Substitutions in a minibinder against a mycobacterial muconolactone Delta-isomerase family protein

The target is a muconolactone Delta-isomerase family protein from Mycobacterium.

Target sequence: MEFLVSMTIEVPRGTPAAEIDRARVSENAGWRELGAQGRLLRLWRPPCGPGQWCTLGLFAARDEPSLRKLLVTVPVQDWRSDEVAVLGAHPNDPLGAGVTPRPGKGPEFLITTTLTVPSGTSARVVDDATEREARRCHELAEAGHLVRGCWGYGVRATPAS

Starting binder sequence: MIDEYEEIDGIYILKAESASEVVKYVANLDTDYTYKIEDPGHTTIEFKLPNGMTRKIQILPMGSEFFFLVRRR

Backbone model:
């Protein structure tokens, strides 16, 4: 299973700069170790509020309890809050769609999508929106720009399952 | 009473030279949209769809302290 984990560190007030630096070094070493194990697949350092630093990770684990055991191995747990979202297989994911990836160029960007569907919306209206997204994803995958796609935690419109 | 609706959430990982290229890649998903920048390097796009549906896209760039994970084979 794959998980998106939003990790926020709030540094205690008055913490010396040297202690903060050591904490960053230890944290980075922990993430590198999980990466070497194939458990941490991608890592981003998104912008965060003043006095915080944020880390967003794509993880592979058997289940959420197993994931949380991995997360506690990385130091400064007392300063860190972790929010876990379970990811599902997505039909637009090039990895699962049989598309041969071309090497893409440039840095990676995480794109979040939310489709809000009022109750009583016909399946055709939802399918039209989904088909446009799928077509665009296919074009981007063929061009080497789309690396991955996953369902987030949420209710799906009725696909072919 | 709160209006009833469902949300379908997903993520994508895209490679691009810049955030503006990512915007170009996603801008033609739907015909109407609202464009907003919330923080430096953080872009939100909202599309209006038929029957009151909406699609919201957030673009999250890498921070200045980015590090690579090198997968072992």
């Amino acid at each position: 299973m794959e998980f998106l984990v939003s990790m926020t560190i709030e540094v205690p007030r008055g913490t010396p700069a040297a202690e903060i630096d050591r904490a960053r070094v230890s944290e980075n070493a922990g993430w590198r170790e999980l990466g070497a194990q194939g458990r941490l697949l991608r890592l981003w350092r998104p912008p965060c509020g003043p006095g915080q630093w944020c880390t967003l990770g794509l993880f592979a684990a058997r289940d959420e309890p197993s994931l949380r055991k991995l997360l506690v191995t990385v130091p400064v747990q007392d300063w860190r809050s972790d929010e876990v979202a379970v990811l599902g297989a997505h039909p637009n994911d090039p990895l699962g769609a049989g598309v041969t990836p071309r090497p893409g160029k440039g840095p990676e960007f995480l794109i979040t999508t939310t489709l809000t569907v009022p109750s009583g919306t016909s399946a055709r209206v939802v399918d039209d929106a989904t088909e446009r997204e799928a077509r665009r994803c296919h074009e981007l995958a063929e061009a080497g720009h789309l690396v991955r796609g996953c369902w987030g935690y949420g209710v799906r419109a009725t696909p072919a399952s | 009473m709160i209006d009833e609706y469902e949300e379908i959430d997903g993520i994508y990982i895209l490679k691009a030279e810049s955030a503006s290229e990512v915007v170009k890649y996603v801008a033609n998903l739907d015909t109407d949209y609202t464009y907003k920048i919330e923080d430096p390097g953080h872009t939100t796009i909202e599309f209006k769809l038929p029957n009151g549906m909406t699609r919201k896209i957030q673009i999250l760039p890498m921070g200045s302290e980015f590090f690579f994970l090198v997968r072992r084979r």

Every structure and every effect on binding described here is computed, not measured.

Candidate 1 makes T54R, K56F and L69E in the starting binder. Binder T54 and K56 pair through their backbones with target T116 and T114, while L69 grazes target L41. What is the call: keep, cut, or indifferent?

Prediction: Indifferent; modelled binding is flat, and the starting design remains the current lead. Both backbone pairings survive, suggesting that they depend little on the side chain. E69 lies near the like-charged target E108.

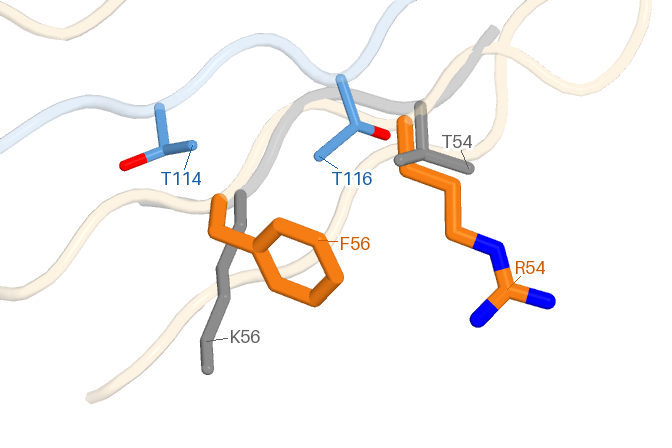
T54R and K56F beside target T114 and T116, with old side chains gray, new ones orange and target residues blue. These views use one predicted model apiece and draw its polar contacts as dashes; a bond that most other predictions lack is treated as absent in the text.

Candidate 2 carries I11F, L14W and M62Y. Binder I11 touches target L87, L110 and C150, L14 touches I111 and L146, and M62 touches W44 and E108. Should these substitutions raise or lower binding relative to the current lead?

Prediction: Lower it, most likely. F11 adds target T112, but W14 trades L146 for L140 and H145, and Y62 shifts to P46 and P47. The larger rings may fit the original sites poorly.

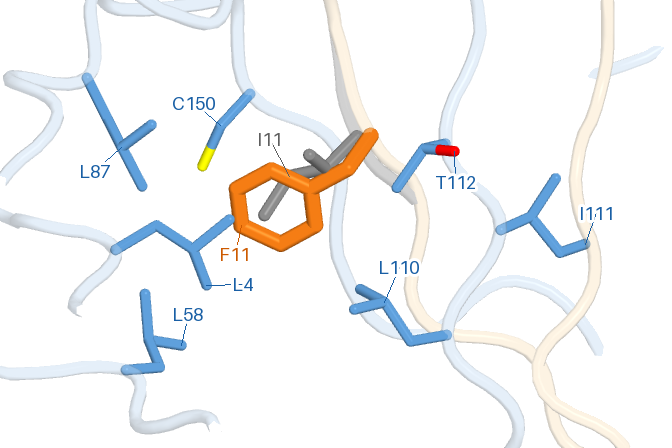
I11F among target L87, L110, T112 and C150.

Candidate 3 carries N51D, T54K and M62L. Binder N51 brushes target V125, T54 pairs with the T116 backbone, and M62 rests on W44 and E108. Tighter or looser binding?

Prediction: Tighter, and this becomes the current lead. L62 keeps both partners, adds target L56, F109 and L110, and pairs with the E108 backbone, as does binder G63. D51 and K54 change little at the interface. Leucine's fit in this largely hydrophobic patch is a plausible reason, though it is not tested alone.

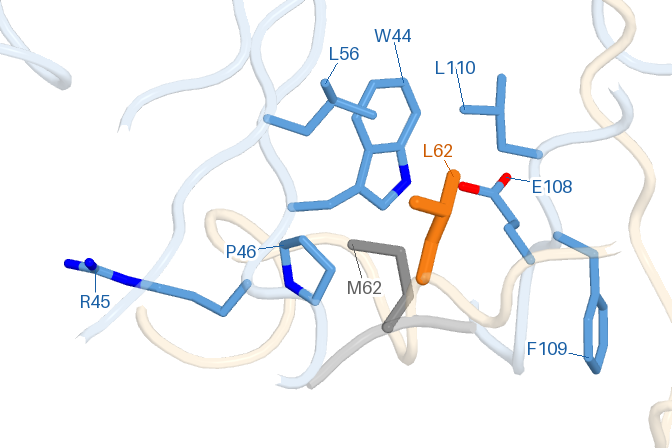
M62L among target W44, L56, E108, F109 and L110.

Candidate 4 carries I8V, Y12H and S18P. Binder I8 touches target L115 and W151, and S18 grazes F109. Binder Y12 lies against I111, T113, C137 and L146 while hydrogen bonding to H90, N92 and E133. Is this variant worse at binding than the current lead?

Prediction: Yes, worse. H12 loses those hydrogen bonds and much of the packing, V8 keeps only backbone pairing with L115 while still touching W151, and P18 makes no lasting contact. Histidine may be too short to reach the partners of tyrosine's hydroxyl.

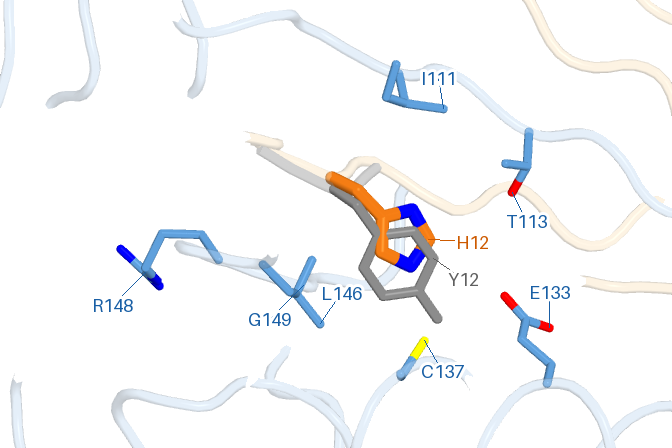
Y12H near target I111, E133, L146 and G149.

Candidate 5 carries L14V, E65P and F68R. Binder L14 touches target I111 and L146, E65 forms a salt bridge with R42, and F68 leans on K105. True or false: this variant would outperform the current lead.

Prediction: True, it is expected to bind better and becomes the current lead. V14 keeps leucine's partners, P65 settles against target W44, K105 and E108, and R68 touches R42 despite their like charges. Proline may steady the loop while offering a nonpolar ring to W44, but the gain belongs to the three substitutions together.

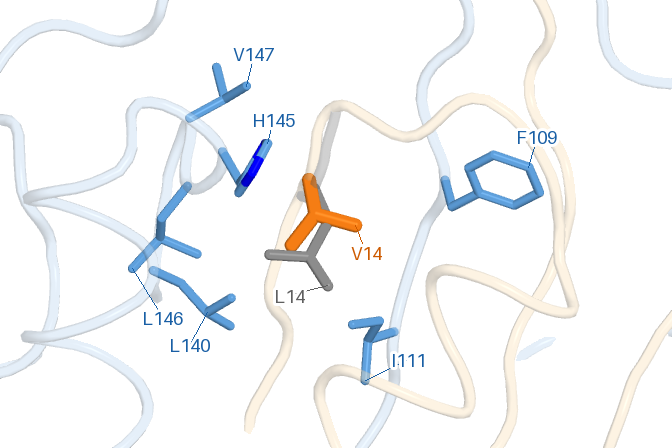
L14V beside target F109, I111 and L146.

Candidate 6 carries I8S, Q58Y and P65Y. Binder I8 touches target W151 and pairs with L115, Q58 pairs with T112, and P65 meets W44, K105 and E108. In the model, do these substitutions tighten or loosen the complex?

Prediction: They loosen it. Y58 keeps its pairing and Y65 exchanges E108 for R42, but S8 loses its backbone bond, as do binder E4 and E6. Serine favors strands less than isoleucine does, so the start of the first strand may fray.

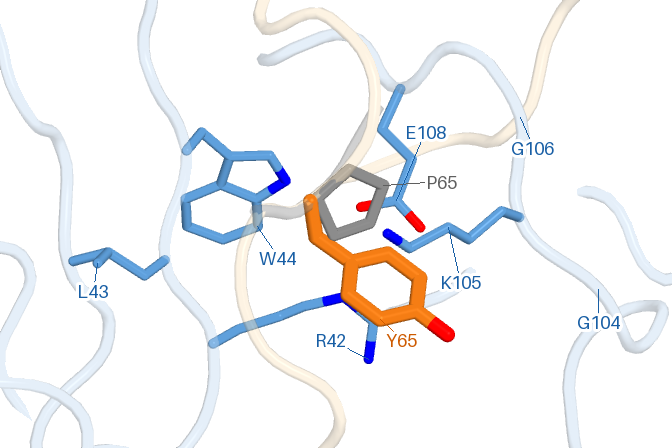
P65Y beside target R42, W44 and K105.

Candidate 7 carries E7I, I8F and P61Y. Binder E7 touches target T114 and forms a salt bridge with R156, I8 meets L115 and W151, and P61 rests on F109. Keep, cut, or indifferent?

Prediction: Cut; computed binding worsens. The backbone bond to L115 passes from position 8 to I7, F8 only skims the target, and Y61 adds target P47. This suggests that the first strand slips out of register.

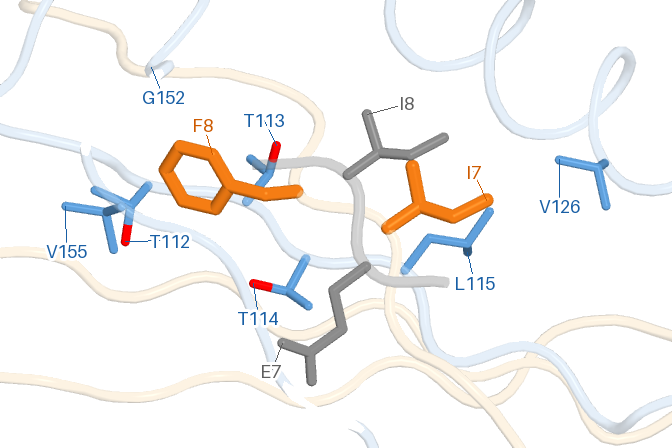
I8F and E7I along target T113, T114 and L115.

Candidate 8 carries E6Q, K56I and F67I. These binder residues pair with the backbones of target V117, T114 and L43 respectively, and F67 also touches G35 and L40. Would binding be expected to rise or fall?

Prediction: Neither; it likely stays level, and the current lead stands. All three pairings persist, and I67 finds other packing on target W31, R32 and L43, which may make up for the missing ring.

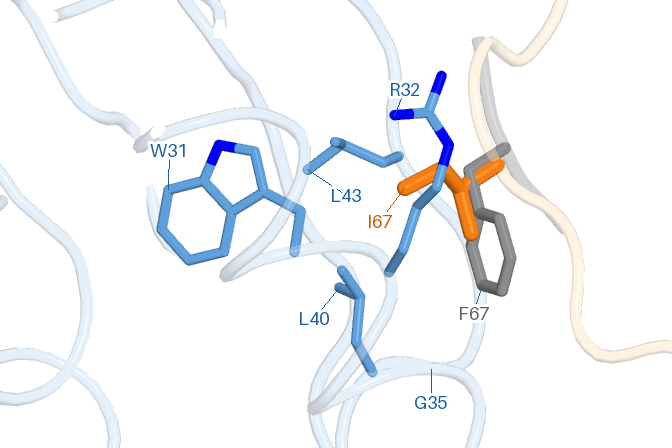
F67I near target W31, R32 and L43.

Candidate 9 carries K24E, L29F and L69N. Binder K24 grazes target R136, L29 lies against E133 and R136, and L69 touches and pairs with L41. Tighter or looser binding?

Prediction: Neither, really, so the substitutions are not kept. F29 and N69 reproduce the old contacts, and E24 gains a backbone-mediated hydrogen bond with R136. These sites appear to accept more than one side chain.

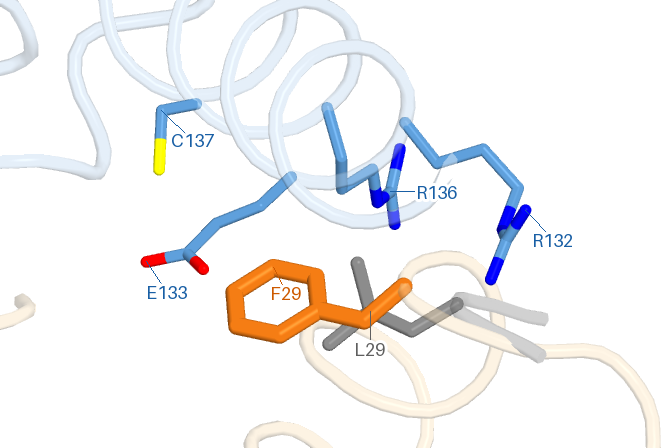
L29F against target R132, E133 and R136.

Candidate 10 carries E17D, K54H and P61Y. Binder E17 brushes target P107, K54 pairs with T116, and P61 touches F109. Does this variant bind worse than the current lead?

Prediction: No, they are comparable, and the lead is unchanged. D17 stays peripheral, H54 adds packing and a hydrogen bond to T116, and Y61 reaches target P47. Binder E7 and D9 lose their salt bridges to target R156, so the gains and losses may cancel or simply be minor.

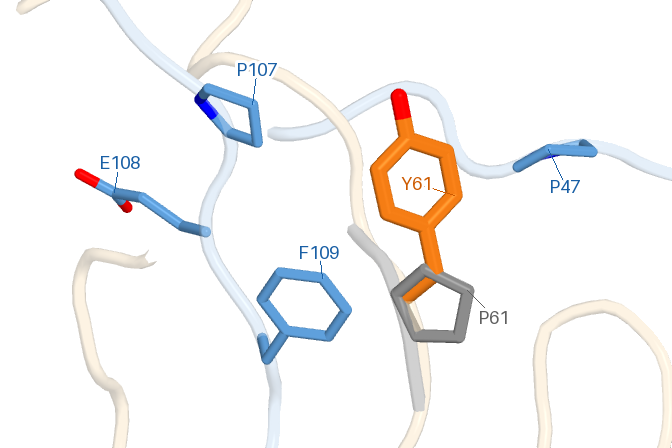
P61Y beside target P47 and F109.

Candidate 11 carries V22T, D30N and L62G. Binder V22 touches target F109 and I111, D30 forms a salt bridge with R132, and L62 fills the patch around W44, L56 and L110. True or false: this variant would outperform the current lead.

Prediction: False, it would underperform by a wide margin. T22 keeps its partners, N30 swaps the salt bridge for a hydrogen bond to the target A129 backbone, and G62 has no stable contact. Emptying the hydrophobic patch is probably the largest cost.

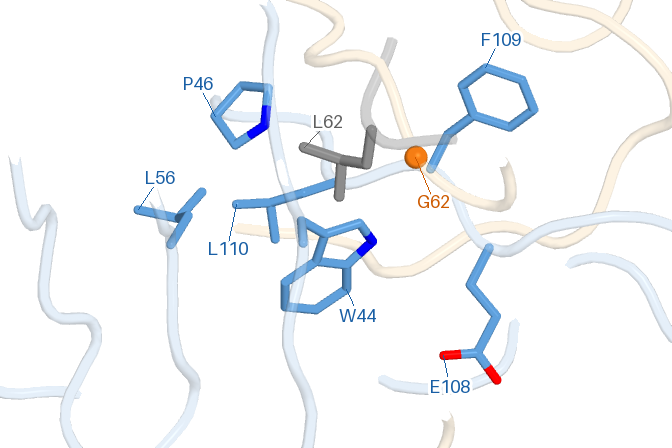
L62G near target W44, L56, F109 and L110.

Candidate 12 carries I59Y, G63E and R68W. Binder I59 touches target F109, G63 pairs with the E108 backbone, and R68 lies against R42. Does the modelled complex tighten or loosen?

Prediction: It loosens greatly. Y59 hardly reaches the target, E63 gives up the pairing and touches target R45, and W68 finds no regular partner. Added bulk, or a negative charge so near E108, may displace this stretch of the binder.

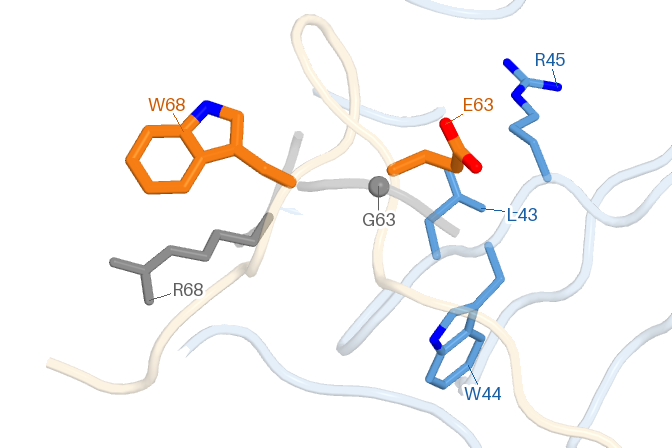
G63E and R68W near target L43, W44 and R45, with the old binder overlaid on the new pose.

Candidate 13 carries E6F, L62N and S64A. Binder E6 pairs with target V117, L62 occupies the W44 patch, and S64 hydrogen bonds to the K105 backbone. Keep, cut, or indifferent?

Prediction: Cut; modelled binding worsens sharply. F6 adds target A157 and A64 touches W44, but N62 loses leucine's packing and its backbone bond to E108. Asparagine is close to leucine in size, which suggests that the patch needs nonpolar character as well as volume.

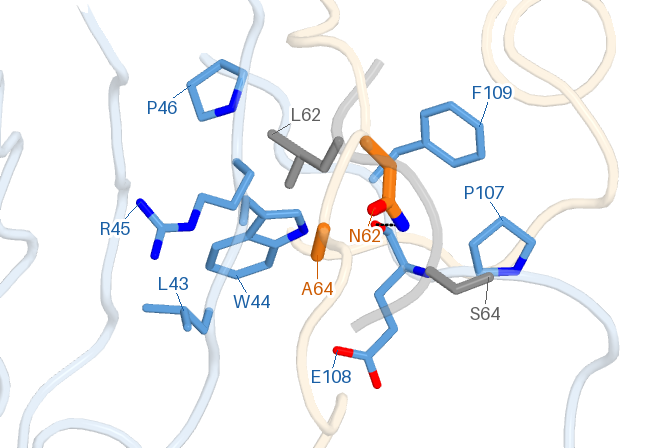
L62N and S64A near target W44, E108 and F109.

Candidate 14 carries G10H, S18L and I57Y. Binder G10 bonds through its backbone to target T113, while S18 skims F109 and I57 skims I111 to T113. Should binding rise or fall relative to the current lead?

Prediction: Fall, most likely. H10 hydrogen bonds to target H90, Y57 does so to E133, and L18 stays marginal. However, target S119 and V117 now pair with binder D3 and Y5 instead of E4 and E6. The added bulk may push the strand out of register, outweighing the new contacts.

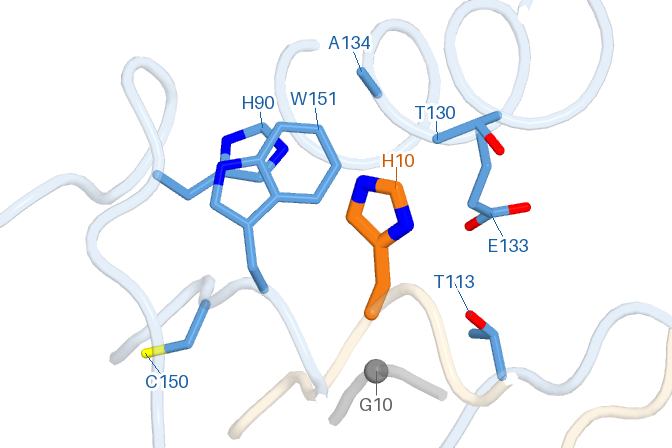
G10H among target H90, T113, E133 and W151.

Candidate 15 carries E6Q, E7I and S64K. Binder E6 pairs with target V117, E7 engages T114 and R156, and S64 bonds to the K105 backbone. Tighter or looser binding?

Prediction: Looser. Q6 keeps its pairing, I7 makes only glancing contact, and K64 rests on target G106 without the hydrogen bond. Since E6Q also appears in an earlier tie, the other two substitutions are likelier causes.

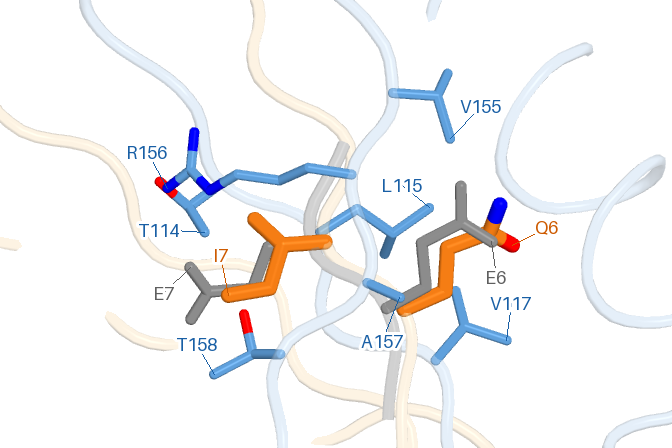
E7I and E6Q near target T114, V117 and R156.

Candidate 16 carries K24R, L49Q and S64N. Binder K24 grazes target R136, L49 grazes L115, A129 and R132, and S64 bonds to K105. Is this variant worse at binding than the current lead?

Prediction: Yes, worse. R24 and Q49 remain marginal, N64 bonds to the target G106 backbone instead, and the salt bridges to target R156 disappear. Those bridges also vanish in a tie, so the contacts give no clear explanation.

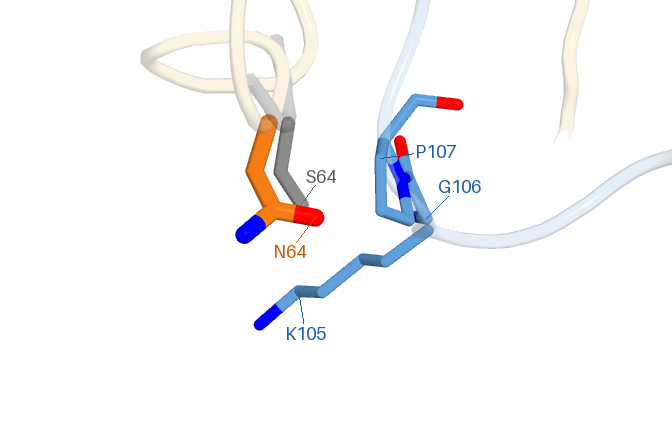
S64N beside target K105, G106 and P107.

Candidate 17 carries Y25H, L29Q and R55E. Binder Y25 engages target R136, L140 and H145, L29 touches E133 and R136, and R55 forms a salt bridge with E133 while contacting L115 and A129. True or false: this variant would outperform the current lead.

Prediction: False, it would underperform. H25 keeps L140 and H145 but loses R136, and Q29 disengages. E55 gains a salt bridge with R136 yet sits near the like-charged E133. Repulsion and lost packing along this target helix may both contribute.

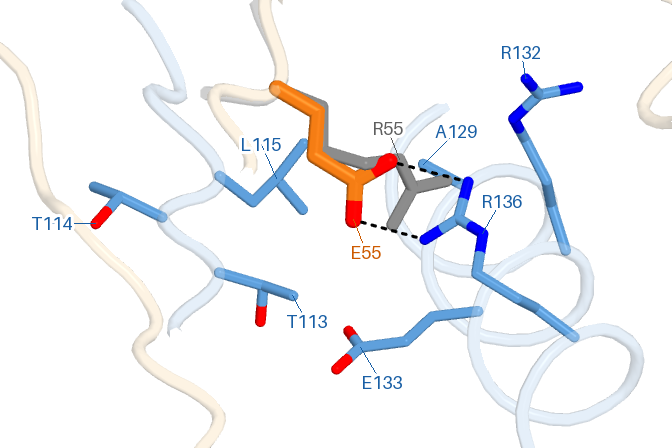
R55E near target R132, E133 and R136.

Candidate 18 carries K15L, D30Q and L62V. Binder K15 and D30 form salt bridges with target E108 and R132 respectively, and L62 reaches W44, L56 and L110. In the model, does the complex tighten or loosen?

Prediction: It loosens. Both bridges go: L15 lies against target G104, G106 and H145, and Q30 has no lasting partner. V62 keeps W44, F109 and the E108 pairing but misses L56 and L110. That partial fit may explain why the loss is milder than in the glycine and asparagine variants.

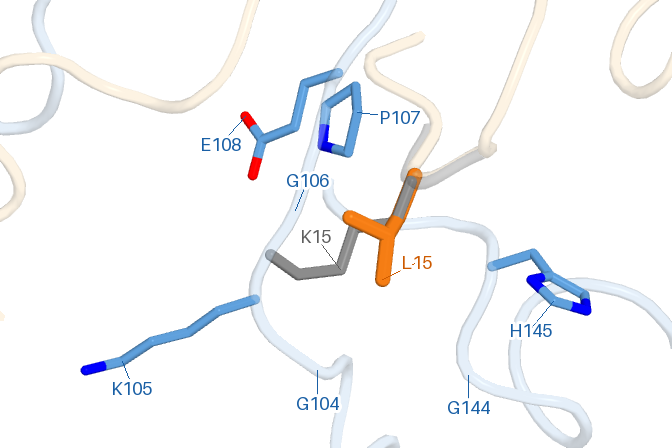
K15L near target G104, G106, E108 and H145.

Candidate 19 carries L29F, P50E and I57L. Binder L29 touches target E133 and R136, P50 rests on V125, and I57 skims I111 to T113. Keep, cut, or indifferent?

Prediction: Indifferent; computed binding is flat, and the current lead stands. F29 preserves leucine's contacts, E50 eases away from V125, and L57 settles against I111 and T113, perhaps an even trade.

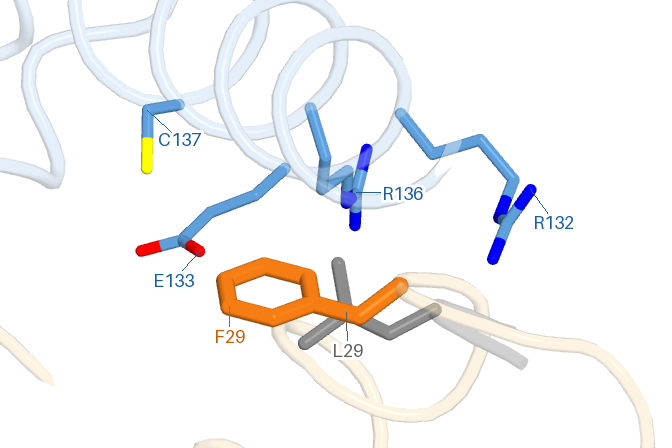
L29F beside target R132, E133, R136 and C137.

The best design by predicted binding is candidate 5, which differs from the start by L14V, N51D, T54K, M62L, E65P and F68R.

Final binder sequence: MIDEYEEIDGIYIVKAESASEVVKYVANLDTDYTYKIEDPGHTTIEFKLPDGMKRKIQILPLGSPFFRLVRRR

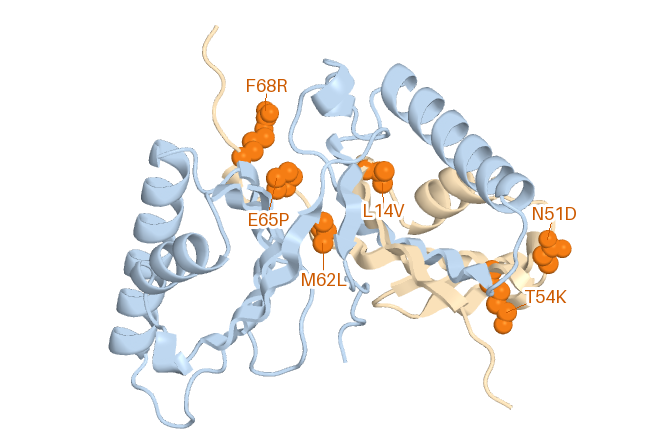
The whole final complex, with the target pale blue, the binder pale orange and side chains that differ from the start as orange spheres.

The predictions favor a binder whose first and fourth strands pair in register with the target strand running from E108 to V117. Because the substitutions come in groups, preferences at single positions are inferences. The clearest is leucine at binder position 62, nonpolar and long enough to reach target W44, L56 and L110. The binder's first strand does best with I8 against W151, a small G10, Y12 reaching N92 and E133, an aliphatic residue at 14, and K15 opposite E108. Along the target helix, the predictions favor leucine or phenylalanine at binder position 29, D30 opposite R132, and R55 opposite E133. Beyond position 62, they favor G63, S64 and P65.

Binder positions 54, 56, 67 and 69 keep their backbone pairing with several side chains and appear tolerant. The changes to avoid are shrinking position 62 or making it polar, crowding the first strand with aromatic rings, and placing acids at 55 or 63 near the target's glutamates.